The starting design is a 64-residue helical minibinder, modelled against a bacterial CBS domain-containing protein.

Target: MFIKNCLTPREQILTVTPDARLEQVIETLQAHQLHTIPVVDRFNRFLGITGYGHMMKAFLDNRRSWKEGTVADTLEPIRPLTIFSDFEETLPVIVRHPFVPIVDGDRMTFLGIVKISDIENALSSAFGTNIPGIRLLLGVVIDMPHQLEHVVDAVKPFDVNIISITTFDAGDPAARRILLKIELTPHLSAIQQRLVDKGLRVLSVKERRIP

Starting binder: MRFTISDLRNLSDEEWRELARRFLRRFGSYGDDEEIIEKVMENKDDDFLDFFAKIINAALAQRR

This is the structural model for those sequences.
Amino acid sequence: MFIKNCLTPREQILTVTPDARLEQVIETLQAHQLHTIPVVDRFNRFLGITGYGHMMKAFLDNRRSWKEGTVADTLEPIRPLTIFSDFEETLPVIVRHPFVPIVDGDRMTFLGIVKISDIENALSSAFGTNIPGIRLLLGVVIDMPHQLEHVVDAVKPFDVNIISITTFDAGDPAARRILLKIELTPHLSAIQQRLVDKGLRVLSVKERRIP
Amino acid sequence: MRFTISDLRNLSDEEWRELARRFLRRFGSYGDDEEIIEKVMENKDDDFLDFFAKIINAALAQRR
Repeated sequence: MFIKNCLTPREQILTVTPDARLEQVIETLQAHQLHTIPVVDRFNRFLGITGYGHMMKAFLDNRRSWKEGTVADTLEPIRPLTIFSDFEETLPVIVRHPFVPIVDGDRMTFLGIVKISDIENALSSAFGTNIPGIRLLLGVVIDMPHQLEHVVDAVKPFDVNIISITTFDAGDPAARRILLKIELTPHLSAIQQRLVDKGLRVLSVKERRIP
Repeated sequence: MRFTISDLRNLSDEEWRELARRFLRRFGSYGDDEEIIEKVMENKDDDFLDFFAKIINAALAQRR
């Protein structure tokens, strides 16, 4: 997954400048159904974000008259990603922010944003969420090398495509899990037995015939 | 719904806290919500009421 394939380009994005008056920005937010908006300078360099919550916080912190205030008073600087950043770097950003700002290799020129919906679509594709198949949640008895190799070997004799395979901890590094999605097959029971024989626990099995 | 400054001035303290909490829950901030709510309760002068009326009416008009 590449950021460039998920990018909403700059030309499609409303922005404001740091010297814009807050009253005008409120009208812009309302007219376009926005809660937040990117802040760029006159040279299209990304500076941060502002929005309704930013304006309220800035007013309470500084007690500046809002009629004299500008976007600069409300600006939240956030570190953008570049067009060359790894896609996974978008995930921590959206925990706190409504979109991921993307800049060019100069780390300044605003190229656009990655929306939460674009990230959701990319992750859904990576997990094969909309592909019919069988979802198996596997427990790893001991976090040893070759556990993914054992999963692949368990499936291999049945000539079944692996739609996705992911490892993660269950909130404790000692409690590792493997999430496996394979295409639909009449051989599910045999596959489960081979997984067990190779030392994996089958914690959940769910068949999804419709995406 | 549209709030006038008079509407806001007439809210009880409990109504103010709930309104501020709903605003922050929906529109977010990058601060501590309870700290911000307490600042609201301490700053309900005419200048703040004018500002808040503008913000909340603009934000609420964005409902579906």

The binder's fourth helix lies along a largely hydrophobic patch formed by the target's I26, Y52, M55, M56, F59, L60 and W66. Its second and third helices add contacts alongside, and salt bridges dot the rim. Every effect on binding described here is estimated from computed structures, and none has been tested experimentally. Each variant is compared with the reference, the best design up to that point. Swaps are always in the binder, and target residues are identified as such.

We begin with F27I/Y30F/K54A. F27 touches target H35 and Y52, while Y30 lies against target H54, K57 and E76. K54 reaches across target I26 and W66 and forms a salt bridge with target E23. The modelled interface improves, making this the reference. I27 stays on target Y52, F30 shifts to target G53, and A54 keeps only target W66. The salt bridge is evidently dispensable in this combination. Trimming side chains may let the helices settle better, though no single swap can be credited.

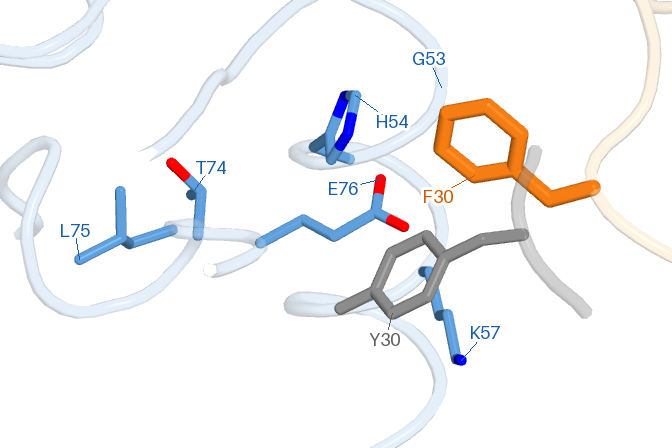
Y30F near target G53, H54, K57 and E76, with the old side chain in gray, the new one in orange and target residues in blue. Each close-up shows one of several predicted models, with close polar atoms joined by dashes; the discussion ignores those that don't recur across predictions.

In F30Q/F48L, one phenylalanine is taken from beside target G53 and another from target M56, F59 and L60. Predicted binding is reduced. Q30 only grazes target V95, and L48 holds just target F59. Losing broad hydrophobic side chains probably leaves the patch less well covered.

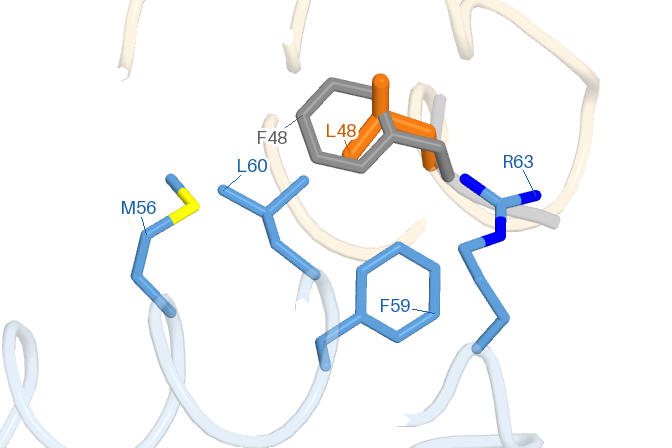
F48L with target M56, F59, L60 and R63.

D45A/A54G removes a salt bridge to target R63 and a methyl group resting on target W66. This variant is predicted to bind much more weakly. Neither new residue keeps a lasting hold on the target. Glycine's flexibility tends to destabilize helices, so it may unsettle the main binding helix, although the lost charge could also contribute.

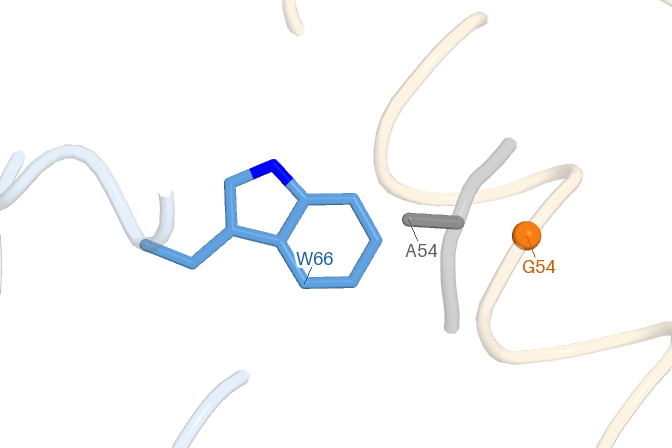
A54G beside target W66.

Next comes R26Y/D45Q/R64N. R26 touches target H35 and shares a backbone hydrogen bond with it, D45 pairs with target R63, and the binder's R64 has no regular partner. The combination is computed to be unfavorable. Y26 still meets target H35, but the hydrogen bond is gone, and neither Q45 nor N64 engages the target. Weaker polar anchoring at the rim is a possible cause.

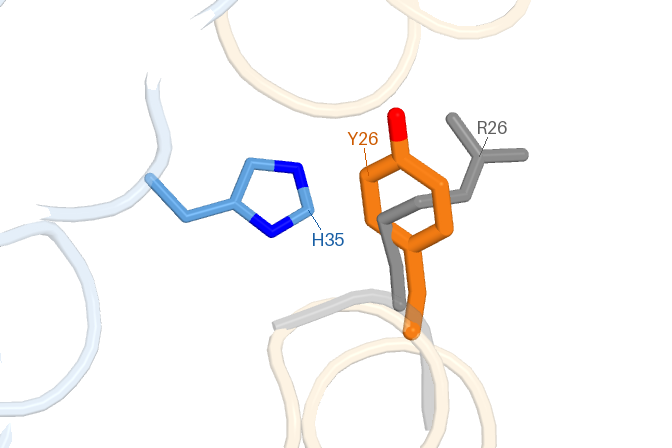
R26Y beside target H35.

R26H/A58E changes the same partner of target H35, along with an alanine tucked against target Q30 and Y52. The modelled interface deteriorates. H26 touches the target histidine without the backbone hydrogen bond. E58 keeps target Q30, but both it and the binder's I27 lose target Y52. A longer, charged side chain may fit poorly where the helix approaches so closely.

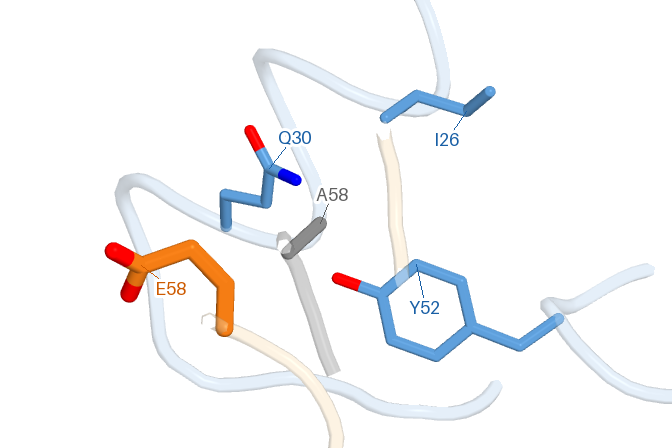
A58E with target I26, Q30 and Y52.

I36L/Q62P pairs two quite different sites. I36 only brushes target L60, whereas Q62 touches target Q30 and Q33 and hydrogen-bonds to target H35, Y52 and the backbone of L34. Predicted binding is essentially unchanged, so the reference stays. L36 reaches target M56 and K57, while P62 gives up the whole polar network. Either a gain offsets a loss, or that network is worth less than it appears.

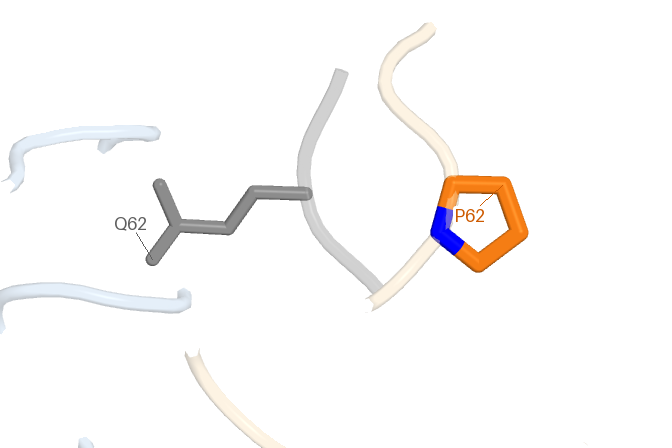
Q62P, with the old binder laid onto the new pose and no target residue near enough to draw.

F48I/F52A replaces two rings that meet target M56, the first of which also covers target F59 and L60. The pair is computed to be strongly unfavorable. I48 retains target F59 and L60 but loses the methionine, which A52 scarcely reaches. Methionine's flexible, sulfur-bearing side chain nestles well against aromatic rings, and removing both probably leaves a hollow around it.

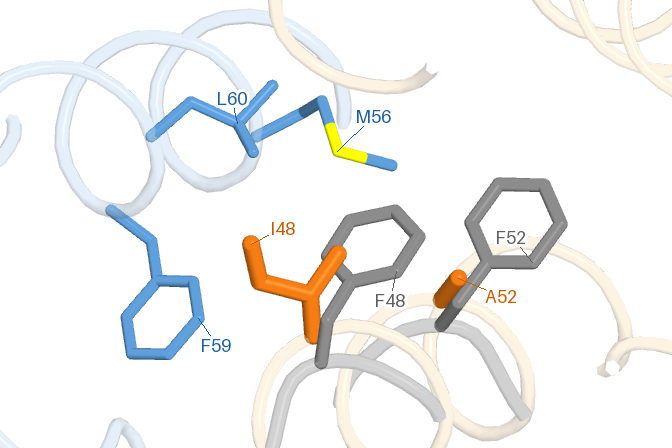
F48I and F52A with target M56, F59 and L60.

D45S/Q62P alters both the salt bridge to target R63 and the hydrogen-bond network around target L34, H35 and Y52. The modelled interface holds about level, and the reference stands. Neither S45 nor P62 finds a stable partner, while the binder's I27 picks up target H35 and its F30 gains target M56 and K57. These exposed polar contacts seem replaceable, perhaps because water satisfies them nearly as well. That also points toward the glycine as the likelier problem in D45A/A54G.

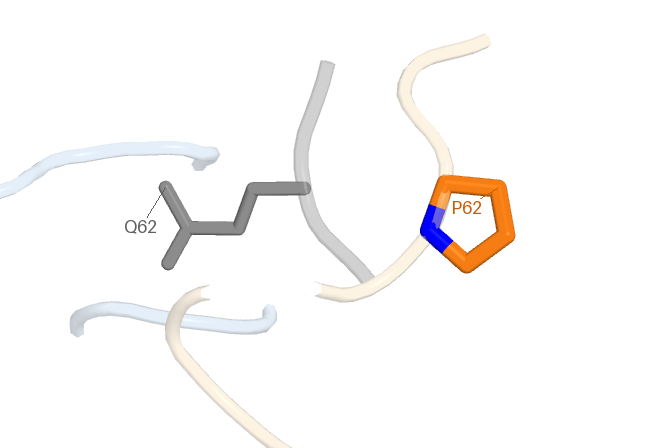
Q62P, shown by overlaying the old binder on the new pose, with no target residue in drawing range.

With I27L/F30T, the residues changed are those touching target Y52 and G53, respectively. The variant is predicted to bind more weakly. L27 keeps the target tyrosine and adds target H35, but T30 falls out of contact. As with glutamine earlier, a smaller polar residue may be a poor substitute for the ring at position 30.

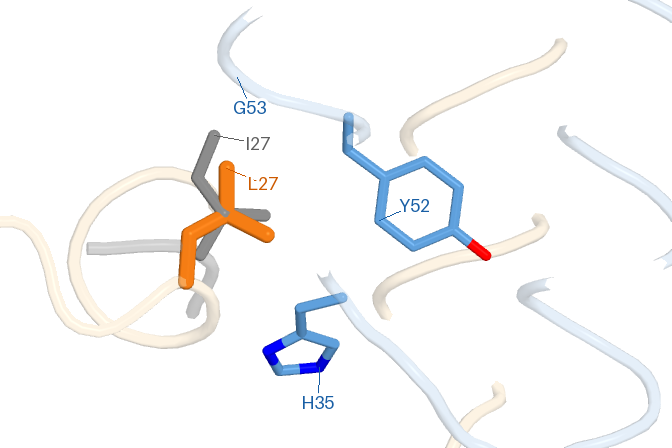
I27L with target H35, Y52 and G53.

In K39R/F48L/F51L, the original lysine lies on target L60 and pairs with target D61. F48 covers target M56, F59 and L60, and F51 sits among target M55, M56, F59 and W66. Predicted binding is reduced. R39 preserves the lysine's contacts, but L48 keeps only target L60, and L51 only target F59 and W66. Both leucines miss target M56, which again suggests too little bulk over the hydrophobic patch.

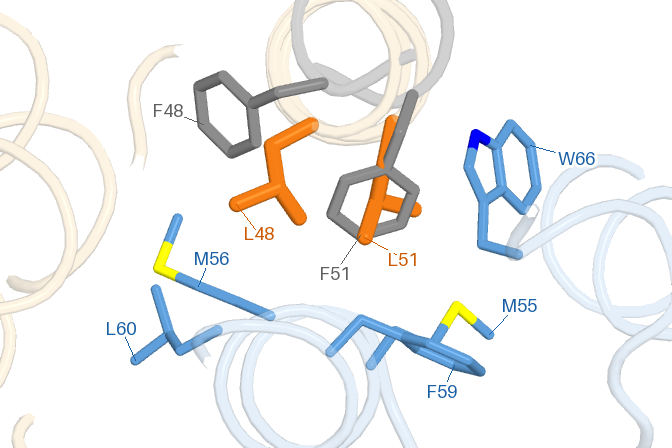
F51L and F48L with target M55, M56, F59, L60 and W66.

I36L/F51L combines two swaps seen separately, at the isoleucine skimming target L60 and the ring among target M55, M56, F59 and W66. The pair is computed to be favorable and becomes the reference. L36 reaches target M56 and K57, L51 fits against target M55, F59 and W66, and the binder's N43 gains a hydrogen bond to the backbone of target L60. Neither swap brought a net gain in its earlier company. Here they may be complementary, with L36 and the retained F48 covering the methionine that position 51 releases.

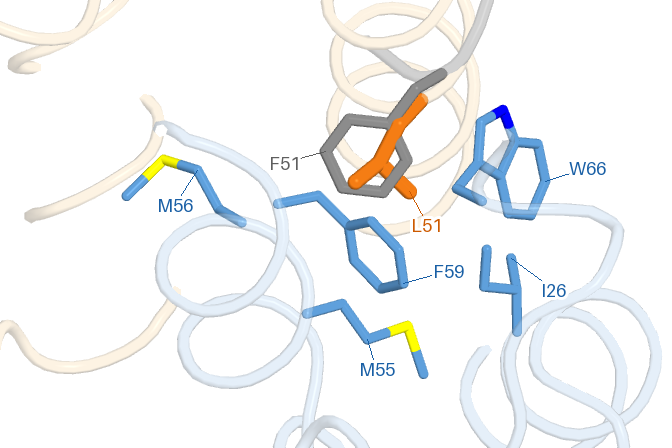
F51L with target I26, M55, M56, F59 and W66.

A20L/D45S/Q62P changes an alanine that stands clear of the target, an aspartate now only grazing target R63, and the glutamine bonded to target L34, H35 and Y52. Predicted binding hardly moves, and the swaps are not kept. L20 brushes target M56, S45 hydrogen-bonds to target N62, and P62 is again disengaged. The binder's D47 adds hydrogen bonds to target S65 and W66, so the rim appears able to trade one polar contact for another.

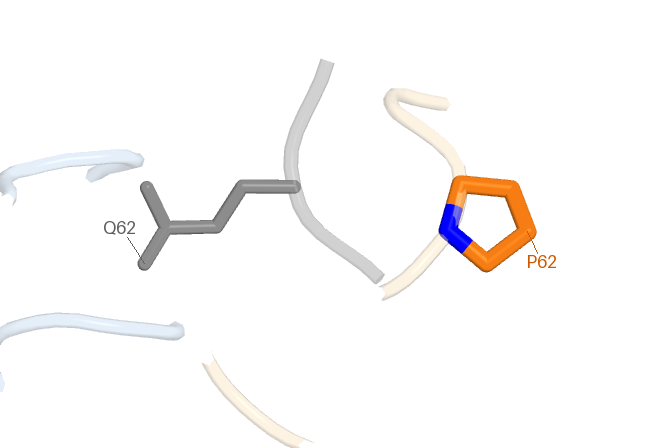
Q62P with the old binder superposed on the new pose, where no target residue is close enough to show.

Next is L36F/D45R/D50N. L36 rests on target M56 and K57, and D45 is at the fringe of target R63. D50 hydrogen-bonds to target W66 and forms a salt bridge with target K67. The modelled interface deteriorates. F36 keeps only the methionine, R45 bonds to the target backbone at F59 and N62, and N50 retains the tryptophan bond but loses the salt bridge. Making the binder more positive near target R63 and K67 may be costly, as may the bulkier ring at 36.

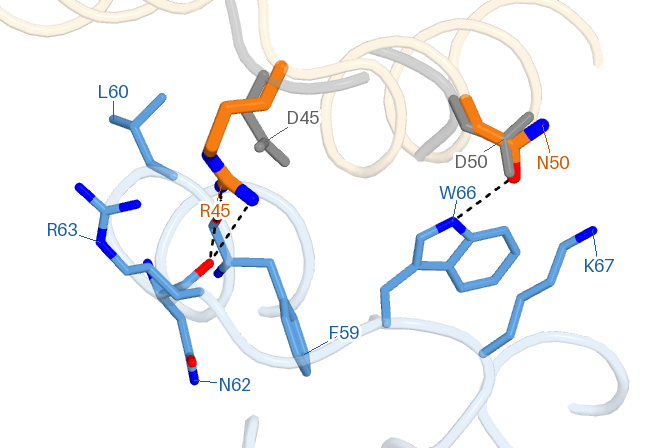
D45R and D50N with target F59, L60, N62, R63, W66 and K67.

G28E/L60F changes two binder residues that make no persistent contact with the target. The result is computed to be about neutral, leaving the reference in place. E28 just skims target H35, the binder's F60 stays clear, and its R26 loses the backbone hydrogen bond to that histidine. Both swapped positions seem peripheral to the interface.

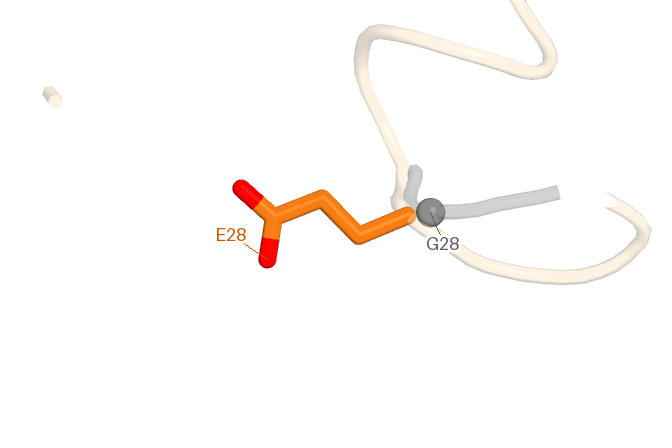
G28E, with no target residue close enough to be drawn.

D45Q/L51Y/A58H replaces the aspartate near target R63, the leucine against target M55, F59 and W66, and the alanine beside target Q30 and Y52. Predicted binding drops sharply. Q45 is disengaged, but Y51 touches target I26, M55, M56 and W66 and hydrogen-bonds to the backbone of target Y52. H58 also bonds to that tyrosine and adds target Q33. Meanwhile, the binder's F23 loses target Y52 and its L36 loses target M56. The larger side chains may win their own contacts by pushing the surrounding ones apart.

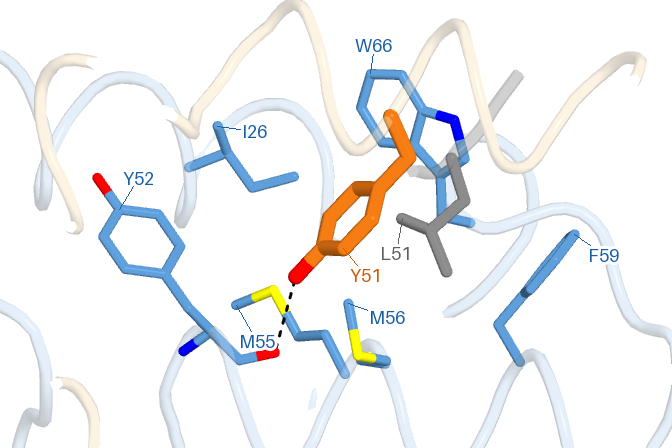
L51Y with target I26, Y52, M55, M56, F59 and W66.

In K39R/I55M, the lysine starts on target L60 and the isoleucine among target I26, Y52 and M56. This variant is predicted to bind more weakly. R39 adds a salt bridge to target D61 and a hydrogen bond to the backbone of target L60, a bond the binder's N43 loses. M55 in the binder no longer meets target I26, and its neighbor L51 loses target M55. Branched isoleucine may fill this space better than a flexible chain, though arginine at 39 has now appeared in two unfavorable variants.

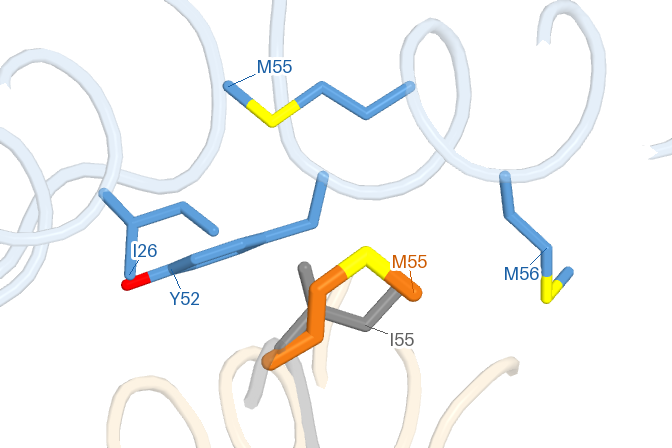
I55M with target I26, Y52, M55 and M56.

L24V/F30V/R63N alters residues lightly touching target M56 and K57, respectively, and a binder arginine that shares a backbone hydrogen bond with target Q33. The modelled interface deteriorates markedly. V24 loses touch, V30 meets target G53, H54 and K57, and N63 still bonds to target Q33. Elsewhere, the binder's L36 slips off target M56 and its I27 off target H35. The local contacts do not explain so large a drop. Smaller residues at 24 and 30 may support the binder's own fold less well.

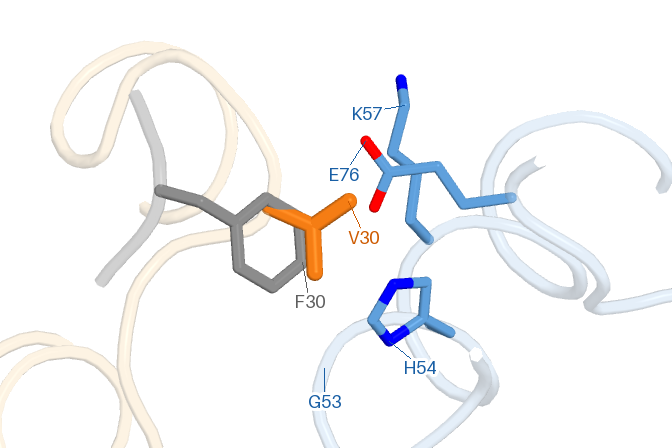
F30V with target G53, H54, K57 and E76.

The best design overall is the I36L/F51L variant, which carries F27I/Y30F/I36L/F51L/K54A relative to the start. It is predicted to bind much more tightly than the starting design, and its interface is modelled with confidence.

Final binder: MRFTISDLRNLSDEEWRELARRFLRRIGSFGDDEELIEKVMENKDDDFLDLFAAIINAALAQRR

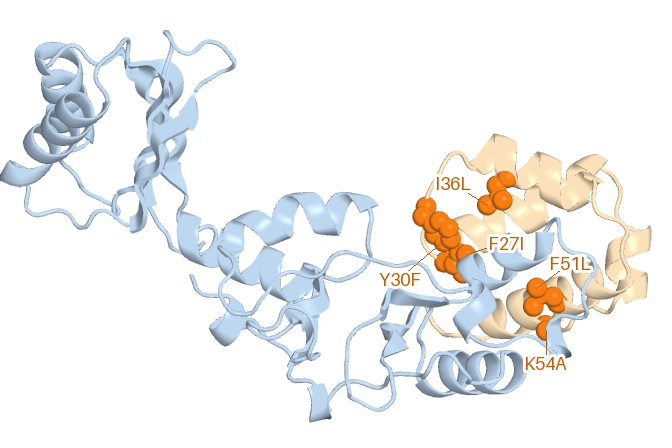
The final complex, with the target in pale blue, the binder in pale orange and side chains that differ from the start as orange spheres.

For this target, the predictions favor a close hydrophobic fit around its Y52, M55, M56, F59, L60 and W66. On the binder, that means phenylalanines at 48 and 52, leucines at 36 and 51, and isoleucine at 55, supported by F23 and I27. Alanine suits the close approaches at 54 and 58, and phenylalanine is favored at 30 despite its modest direct contact. At the rim, the predictions support keeping R26, K39 and the D50 salt bridge to target K67, while D45 and Q62 can be exchanged for serine and proline at little computed cost.

The changes to avoid are those that uncover target M56, put glycine in the main helix, shrink position 30, or bring tyrosine to 51 or larger residues to 58. Because the swaps came in groups, these preferences are inferences. Across them, the predictions favor side chains sized to the hydrophobic patch over extra hydrogen bonds and salt bridges.